Researcher: The target is a cyclase from Bacillota, with this sequence: MKIDLSFKVEKTILDETLGALKQGDKNIEKAGHIGTHFDVMNKEFSLENIITNGKVFDISHIKTRQIEVEDLDLSTVQENDFVMFYSGILKEHKYGTKEYFSTYTELSDELINYLIDKKVSFIGVDMAGAKKPDDHLRIDQYCADRGVFIIENLNNLDLLLKETSGKPFTVYTFPVNMGGFSGLPCRVVAEL

The starting design is a 63-residue minibinder: VIDLEAKSDEELDGFLVVVRALLFDEGFDPDDEDAADDDDDLDPEVRDLYRFARETERVLRRR

Predicted structure:
């Protein structure tokens, strides 16, 4: 069974929007951060990470504070895992709404450092970022500098939680090979 | 030049998705409706994103 964890972005809407902005050429450089994407920053995607072991954790019950290590049983997390966090924000706010970008739950620095110390490959979220707008660029770069990359705007994590029942699964991760971008559109598929 | 009045609600919603994602990527809160009005030093690129979002939202509200 394969579950697509990626959003579809329609070409017509993208083209028309970028063409309408007075500074459209500059905005094209940022198009890699639209939809499900890999926050490559100033690094490169490693082909060794195309296939990873996936772990998904439900954080949807915590809405008023950052997610801490103590909130989760991370004992199964291993080196080269794709560790995913289900916030459930998509049940309340569709991708691209103002509320989607402003009301999600942050991952604490302690949790992120725990995952970095485990040498996971990816931190995945069904949120706009691991941190709020004014802090997400810091954490994206912090992780990338340590060889752990954030993959944002994942979809279908509720279905993934249901179908895996907490068991590990295989994840296929294919960023587009575009040079000079800090974010790469990325297809992410779970195989159970 | 895009004619926002001629677009469907679904097309206008799609434009907002793209513009808000670009604002977020710049480190700005797309839900901050007053940001463009309150900051004279705002990067013109970011100001243009907020302006486009505001105009698109205005068309949707009239419907």
């Amino acid at each position: 069974m394969k579950i697509d964890l990626s959003f579809k972005v329609e070409k017509t809407i993208l083209d028309e929007t970028l063409g309408a902005l007075k500074q459209g050429d500059k905005n094209i450089e940022k198009a890699g951060h639209i939809g499900t994407h890999f926050d490559v920053m100033n690094k490169e995607f490693s082909l060794e990470n195309i296939i990873t072991n996936g772990k998904v954790f439900d954080i949807s019950h915590i809405k008023t504070r950052q997610i801490e290590v103590e909130d989760l049983d991370l004992s199964t997390v291993q080196e080269n895992d794709f560790v995913m966090f289900y916030s459930g924000i998509l049940k309340e706010h569709k991708y691209g709404t103002k509320e989607y970008f402003s009301t999600y739950t942050e991952l604490s620095d302690e949790l992120i450092n725990y995952l970095i110390d485990k040498k996971v490959s990816f931190i995945g979220v069904d949120m706009a970022g691991a941190k709020k707008p004014d802090d997400h660029l810091r954490i994206d770069q912090y992780c990338a500098d340590r060889g752990v990359f954030i993959i944002e705007n994942l979809n279908n994590l509720d279905l993934l939680l249901k179908e895996t029942s907490g068991k590990p699964f295989t994840v296929y991760t294919f960023p587009v090979n575009m040079g000079g971008f800090s974010g790469l559109p990325c297809r992410v598929v779970a195989e159970l | 030049v895009i004619d926002l009045e001629a677009k469907s609600d679904e097309e206008l919603d799609g434009f907002l998705v793209v513009v808000r994602a670009l604002l977020f990527d710049e480190g700005f809160d797309p839900d901050d409706e007053d940001a463009a009005d309150d900051d004279d030093d705002l990067d013109p690129e970011v100001r243009d994103l907020y302006r486009f979002a505001r105009e698109t939202e205005r068309v949707l509200r009239r419907r």

How does it sit?

Modeller: All structures and binding effects here are computed, not measured. On the binder's first helix, Phe15 lies against target Ile13 and Glu16, while Phe24 nestles among target Phe101, Tyr104, Ala128, Pro133 and His136. The following loop reaches target Lys98, and the second helix runs along target Ala20 to Lys26.

Researcher: What about valine in place of binder Leu16, isoleucine in place of Phe24 and lysine in place of Arg51?

Modeller: Leu16 grazes target Gly96, Phe24 occupies that aromatic pocket, and Arg51 sits near target Lys22. This design is predicted to bind far worse, with no reliable placement. Losing the ring may be responsible, but no mutation is isolated.

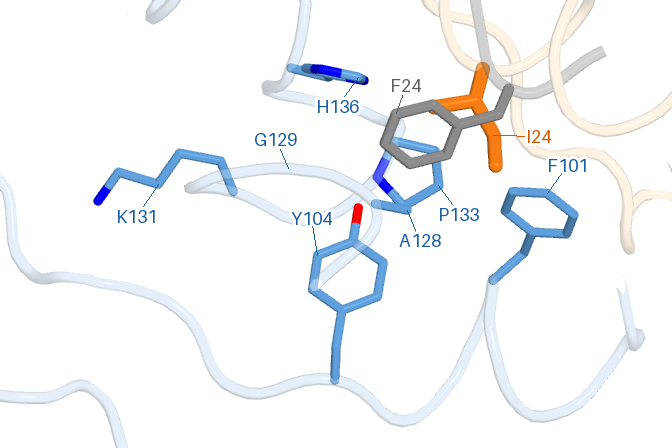
Isoleucine (orange) in place of binder Phe24 (gray), with target residues including Phe101, Tyr104 and His136 in blue. Dashes in these pictures mark polar contacts in a single prediction; the discussion ignores those that don't recur across predictions.

Researcher: And arginine in place of Phe24, alanine in place of Glu26, phenylalanine in place of Leu42 and alanine in place of Thr56?

Modeller: Besides the pocket residue, this changes Glu26, which pairs with target Lys30, and two residues without lasting contacts. The combination is expected to hurt badly. No dependable complex emerges, perhaps because a charge suits the pocket poorly and the salt bridge goes too.

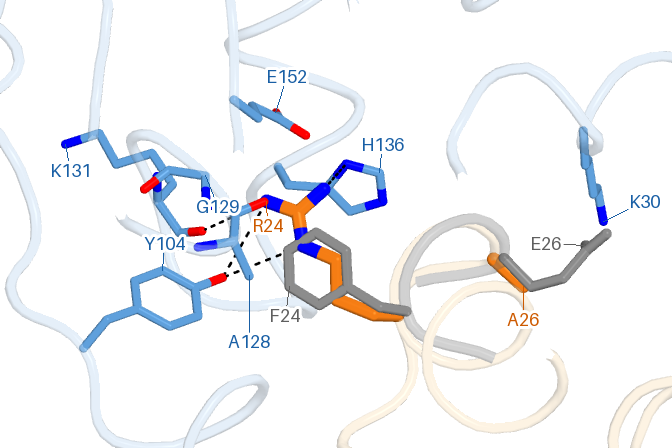
Arginine in place of Phe24 and alanine in place of Glu26, with target Lys30, Tyr104 and His136.

Researcher: What about tyrosine in place of Phe15, serine in place of Ala21 and glutamate in place of Asp48?

Modeller: Phe15 touches target Ile13 and Glu16, Ala21 meets target Ile34, and Asp48 hydrogen-bonds to target Lys22's backbone. Predicted binding is better, making this the best design so far. Tyr15 adds contact with target Thr17 and a hydrogen bond to Glu16, which may outweigh Glu48's looser fit. Ser21 still meets Ile34.

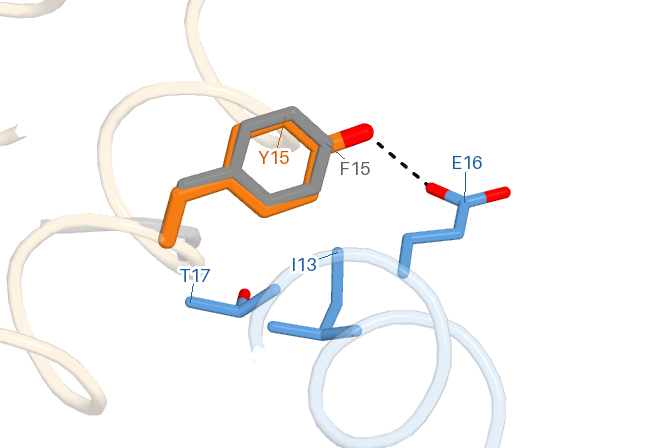
Tyrosine in place of Phe15, with target Ile13, Glu16 and Thr17.

Researcher: From there, asparagine in place of Asp31 and aspartate in place of Glu45?

Modeller: Asp31 touches target Lys98, while Glu45 bonds with target Gln23 and Lys26. Binding is predicted to stay about the same, so neither is kept. Asn31 gains a hydrogen bond to target Ser102 and Asp45 loses both bonds, possibly an even trade.

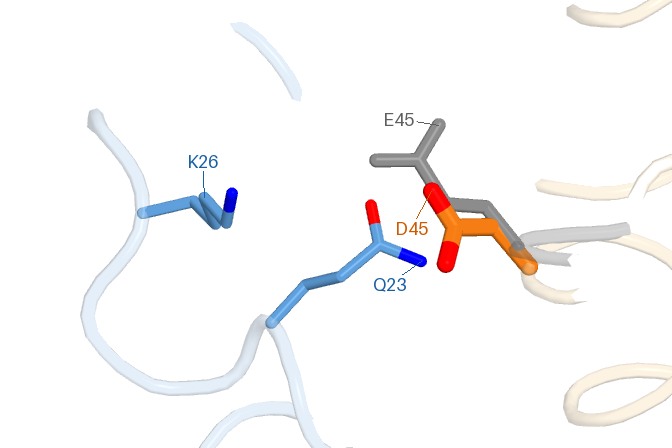
Aspartate in place of Glu45, with target Gln23 and Lys26.

Researcher: Tyrosine in place of Val1, isoleucine in place of Glu11 and arginine in place of Glu48?

Modeller: Val1 has no stable contact, Glu11 rests on target Ile13, and Glu48 skims target Ala20 to Gln23. These mutations are expected to hurt. None of the new residues engages firmly, and first-helix contacts with target Ile13, Leu14 and Ile34 are lost, suggesting a looser fit.

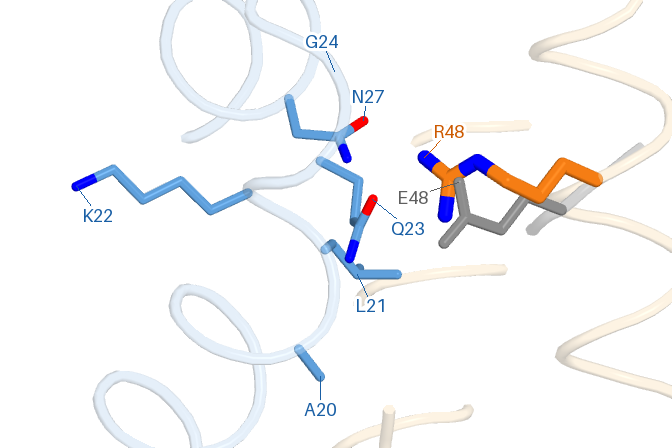
Arginine in place of Glu48, with target Leu21, Lys22 and Gln23.

Researcher: How about tryptophan in place of Tyr15, tyrosine in place of Val17 and leucine in place of Glu33?

Modeller: Tyr15 bonds to target Glu16, Val17 lies against target Tyr95 and Gly96, and Glu33 pairs with target Lys98. The prediction is far worse binding, without a trustworthy arrangement. Larger rings may crowd the interface, and leucine cannot form the salt bridge.

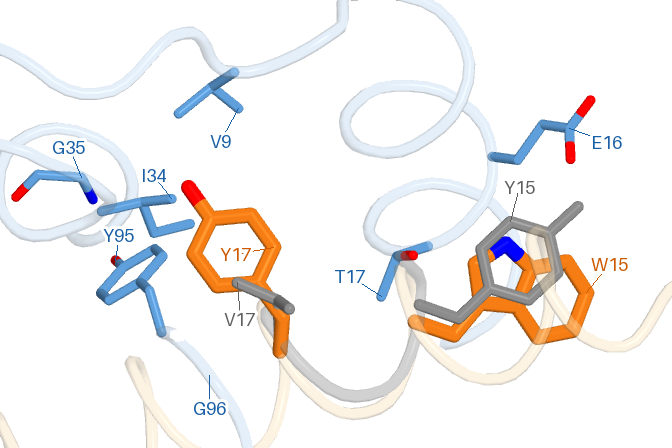
Tyrosine in place of Val17 and tryptophan in place of Tyr15, with target Glu16, Tyr95 and Gly96.

Researcher: Isoleucine in place of Ser21, tyrosine in place of Glu48 and glutamine in place of Glu57?

Modeller: Ser21 touches target Ile34, Glu48 makes glancing contacts, and Glu57 pairs with target Lys98. This is expected to hurt greatly. Ile21 reaches target Tyr95 and Phe101, and Tyr48 bonds to target Ala20's backbone, but the salt bridge disappears. Contacts also shift near the binder's N-terminus, so the added bulk may displace it.

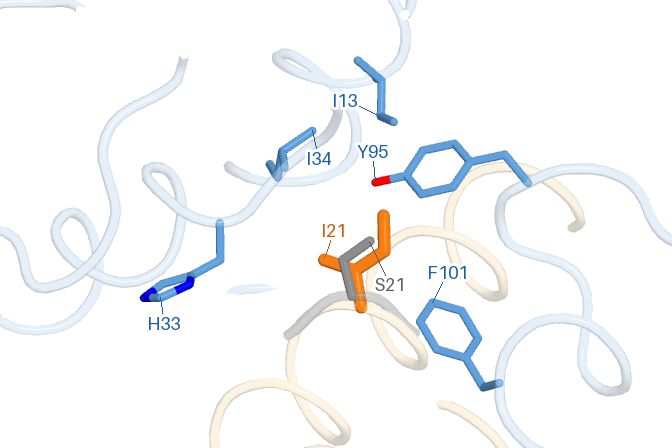
Isoleucine in place of Ser21, with target Ile34, Tyr95 and Phe101.

Researcher: Glycine in place of Asp25 and asparagine in place of Asp31?

Modeller: Asp25 hydrogen-bonds to target His33, and Asp31 touches target Lys98. This design is predicted to bind better and becomes the best so far. Asn31 bonds to Lys98's backbone, Gly25 only brushes the target, and binder Leu22 regains target Ile34. Removing a side chain may let the helix settle, though neither mutation appears alone.

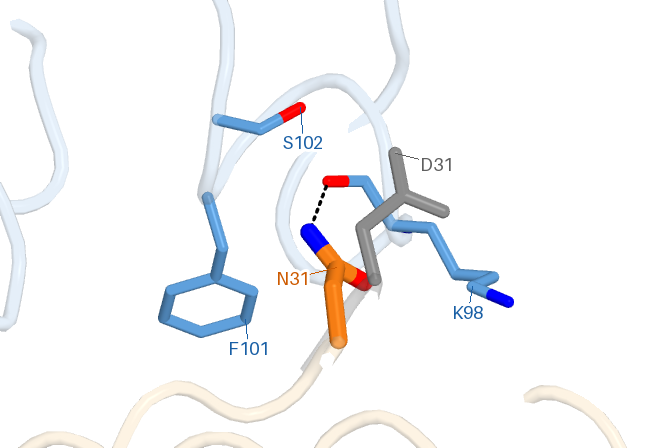
Asparagine in place of Asp31, with target Lys98, Phe101 and Ser102.

Researcher: Alanine in place of Val17, methionine in place of Leu22, and aspartate in place of both Glu45 and Glu48?

Modeller: Val17 meets target Tyr95 and Gly96, and Leu22 meets target Asn27, Lys30 and Ile34. Glu45 pairs with Lys30, while Glu48 bonds to the backbone of target Lys22 and Gln23. Together these are expected to help, and all are carried forward. Met22 spans target Leu18, Lys30, Ala31 and Ile34. The aspartates preserve those polar links, Asp45 adds a backbone hydrogen bond to Asn27, and binder Ser21 bonds to Tyr95. Shorter side chains and a flexible methionine plausibly fit more closely.

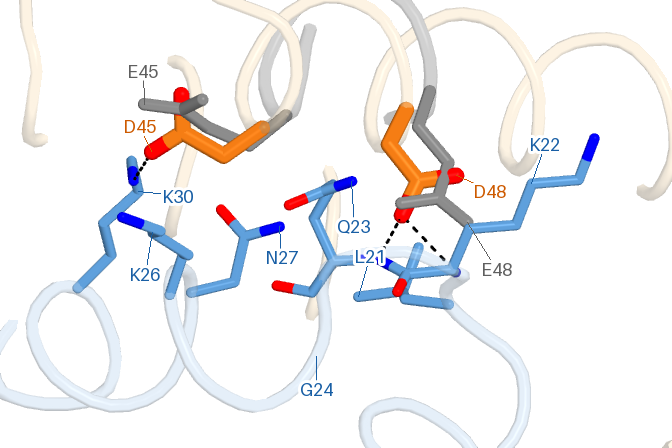
Aspartate in place of Glu48 and Glu45, with target Lys22, Gln23, Asn27 and Lys30.

Researcher: Glutamate in place of Leu16, serine in place of Met22, valine in place of Glu26 and arginine in place of Glu33?

Modeller: Leu16 grazes target Gly96, Met22 covers that largely nonpolar patch, Glu26 touches target Lys30, and Glu33 pairs with target Lys98. Worse binding is predicted. Ser22 retains only Lys30 and Arg33 loses the salt bridge, either of which could explain it.

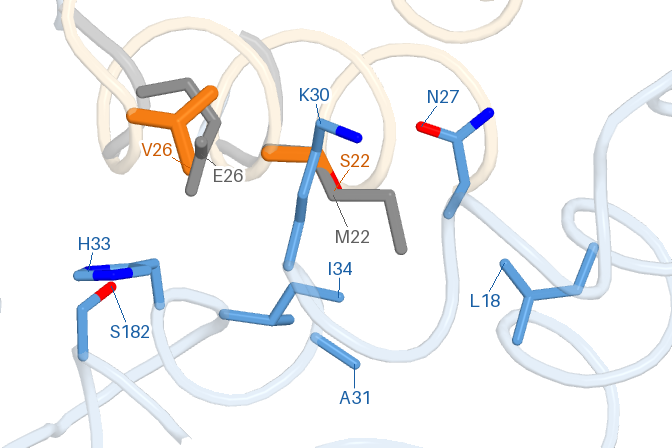
Serine in place of Met22 and valine in place of Glu26, with target Leu18, Lys30 and Ile34.

Researcher: Serine in place of Phe24, alanine in place of Glu26 and isoleucine in place of Phe52?

Modeller: Phe24 fills its pocket, Glu26 touches target Lys30, and Phe52 covers target Ala20 and Leu21. This design is predicted to bind far worse. Ser24 keeps only target Phe101, and Ile52 merely skims target Gln23, so both helices probably lose an anchor.

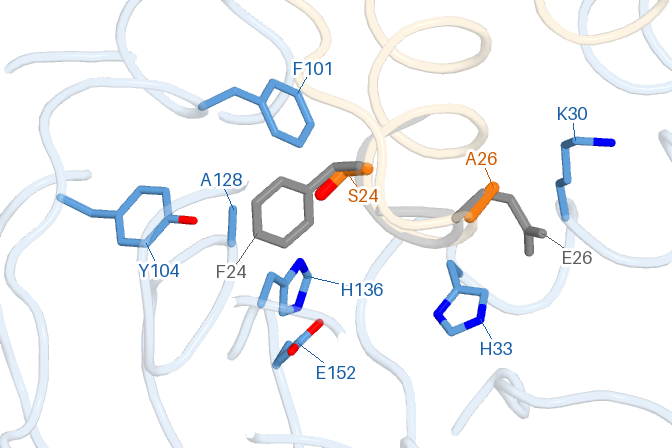
Serine in place of Phe24 and alanine in place of Glu26, with target Lys30, Phe101 and His136.

Researcher: What of glutamine in place of Ser21, aspartate in place of Glu26 and lysine in place of Phe52?

Modeller: Ser21 contacts target Ile34 and Tyr95, and the others sit as just described. The set is expected to hurt. Gln21 bonds to target His33, Tyr95 and Asn153, and Asp26 pairs with target Lys30, but Lys52 disengages and binder Tyr15 loses its hydrogen bond. The new bonds apparently fail to compensate.

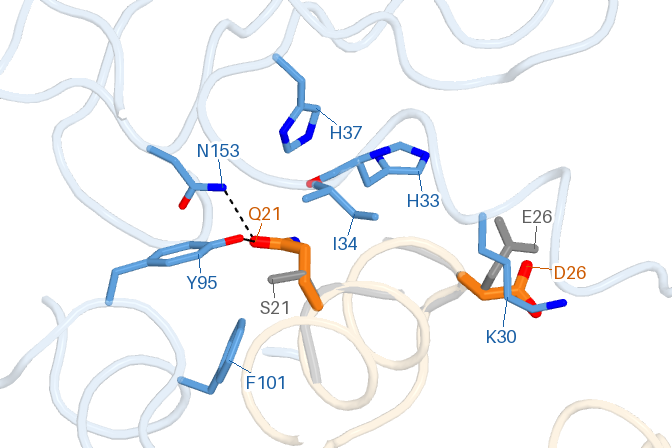
Glutamine in place of Ser21 and aspartate in place of Glu26, with target Lys30, His33, Tyr95 and Asn153.

Researcher: Tyrosine in place of Met22 and serine in place of Leu49?

Modeller: Met22 covers the patch around target Ile34, and Leu49 touches target Leu21, Asn27 and Lys30. Modelled binding is worse. Tyr22 holds only Lys30 and Ser49 hardly reaches the target, suggesting that the ring fits poorly and serine is too small.

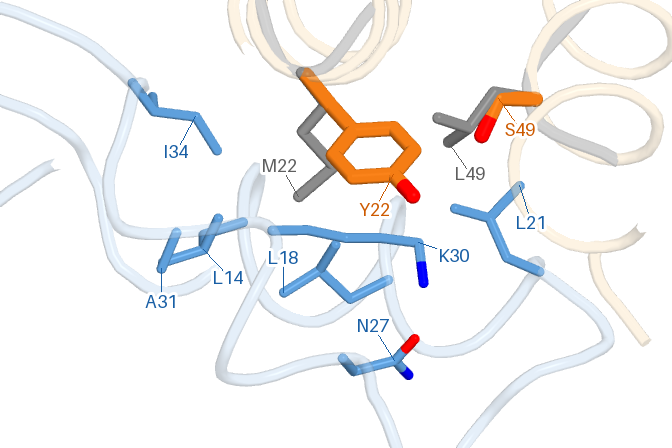
Tyrosine in place of Met22 and serine in place of Leu49, with target Leu18, Leu21, Lys30 and Ile34.

Researcher: Lysine in place of Tyr15, serine in place of Gly25, leucine in place of Pro44 and histidine in place of Asp48?

Modeller: Tyr15 meets target Ile13 and Glu16, Gly25 brushes target His33, Pro44 touches target Gln23, and Asp48 bonds to the backbone there. These are expected to hurt severely. Lys15 pairs with Glu16, Ser25 rests on His33, and His48 bonds to target Asp25, while Leu44 loses contact. The missing ring packing and backbone bonds probably outweigh the gains.

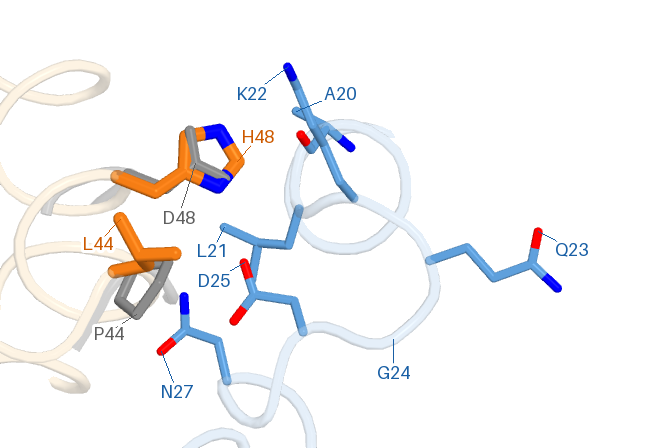
Histidine in place of Asp48 and leucine in place of Pro44, with target Leu21, Gln23 and Asp25.

Researcher: Alanine in place of Leu16, glutamine in place of Gly25, tyrosine in place of Asp29 and glutamate in place of Asp48?

Modeller: Leu16 and Gly25 touch lightly, Asp29 meets target Pro133, and Asp48 holds target Lys22 and Gln23. This design is predicted to bind worse. Gln25 bonds to target His33 and Tyr29 to target Asp134, but Glu48 loses the Gln23 bond, and binder Met22 leaves target Ala31 and Ile34. Those losses may dominate.

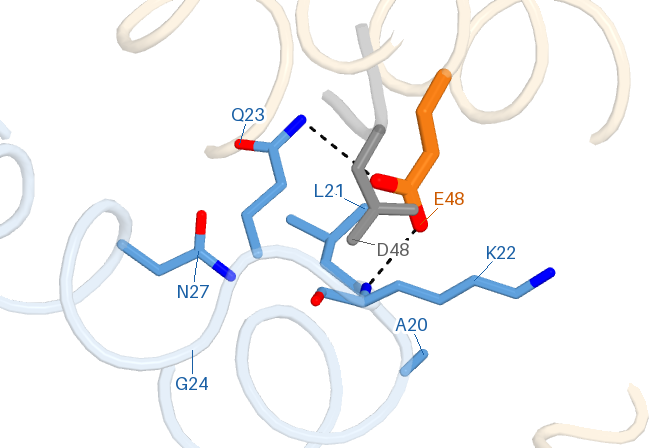
Glutamate in place of Asp48, with target Leu21, Lys22 and Gln23.

Researcher: Which design is best overall?

Modeller: The one carrying Tyr15, Ala17, Ser21, Met22, Gly25, Asn31 and Asp45, with Asp48 restored. It is predicted to bind far better than the start, with a confidently modelled interface. Its sequence is: VIDLEAKSDEELDGYLAVVRSMLFGEGFDPNDEDAADDDDDLDPDVRDLYRFARETERVLRRR

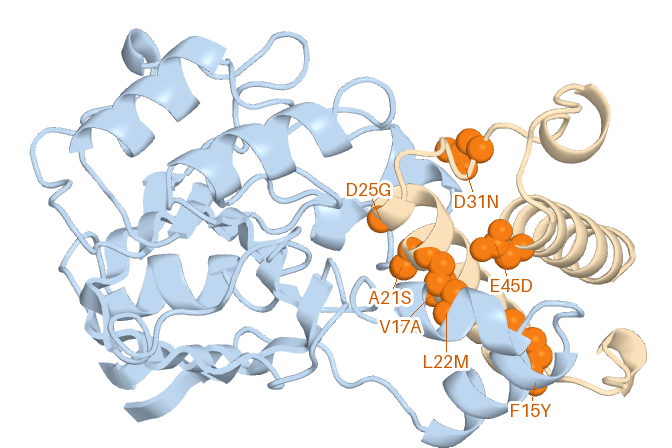
The final complex, with the target pale blue, the binder pale orange and side chains that differ from the start as orange spheres.

Researcher: What does this target want from a binder?

Modeller: Because the mutations come in groups, individual preferences are inferences. The predictions favor aromatic anchors: Phe24 in the pocket by target Phe101 and His136, Phe52 over target Ala20 and Leu21, and Tyr15 bonding to target Glu16. They also favor flexible, nonpolar Met22 alongside Leu49, and small residues at binder positions 17, 21 and 25. For polar contacts, they favor short Asp48 against the backbone of target Lys22 and Gln23, and acids at binder positions 33 and 45 facing target lysines. They disfavor removing the rings, enlarging the small residues, or trading nonpolar packing for extra hydrogen bonds.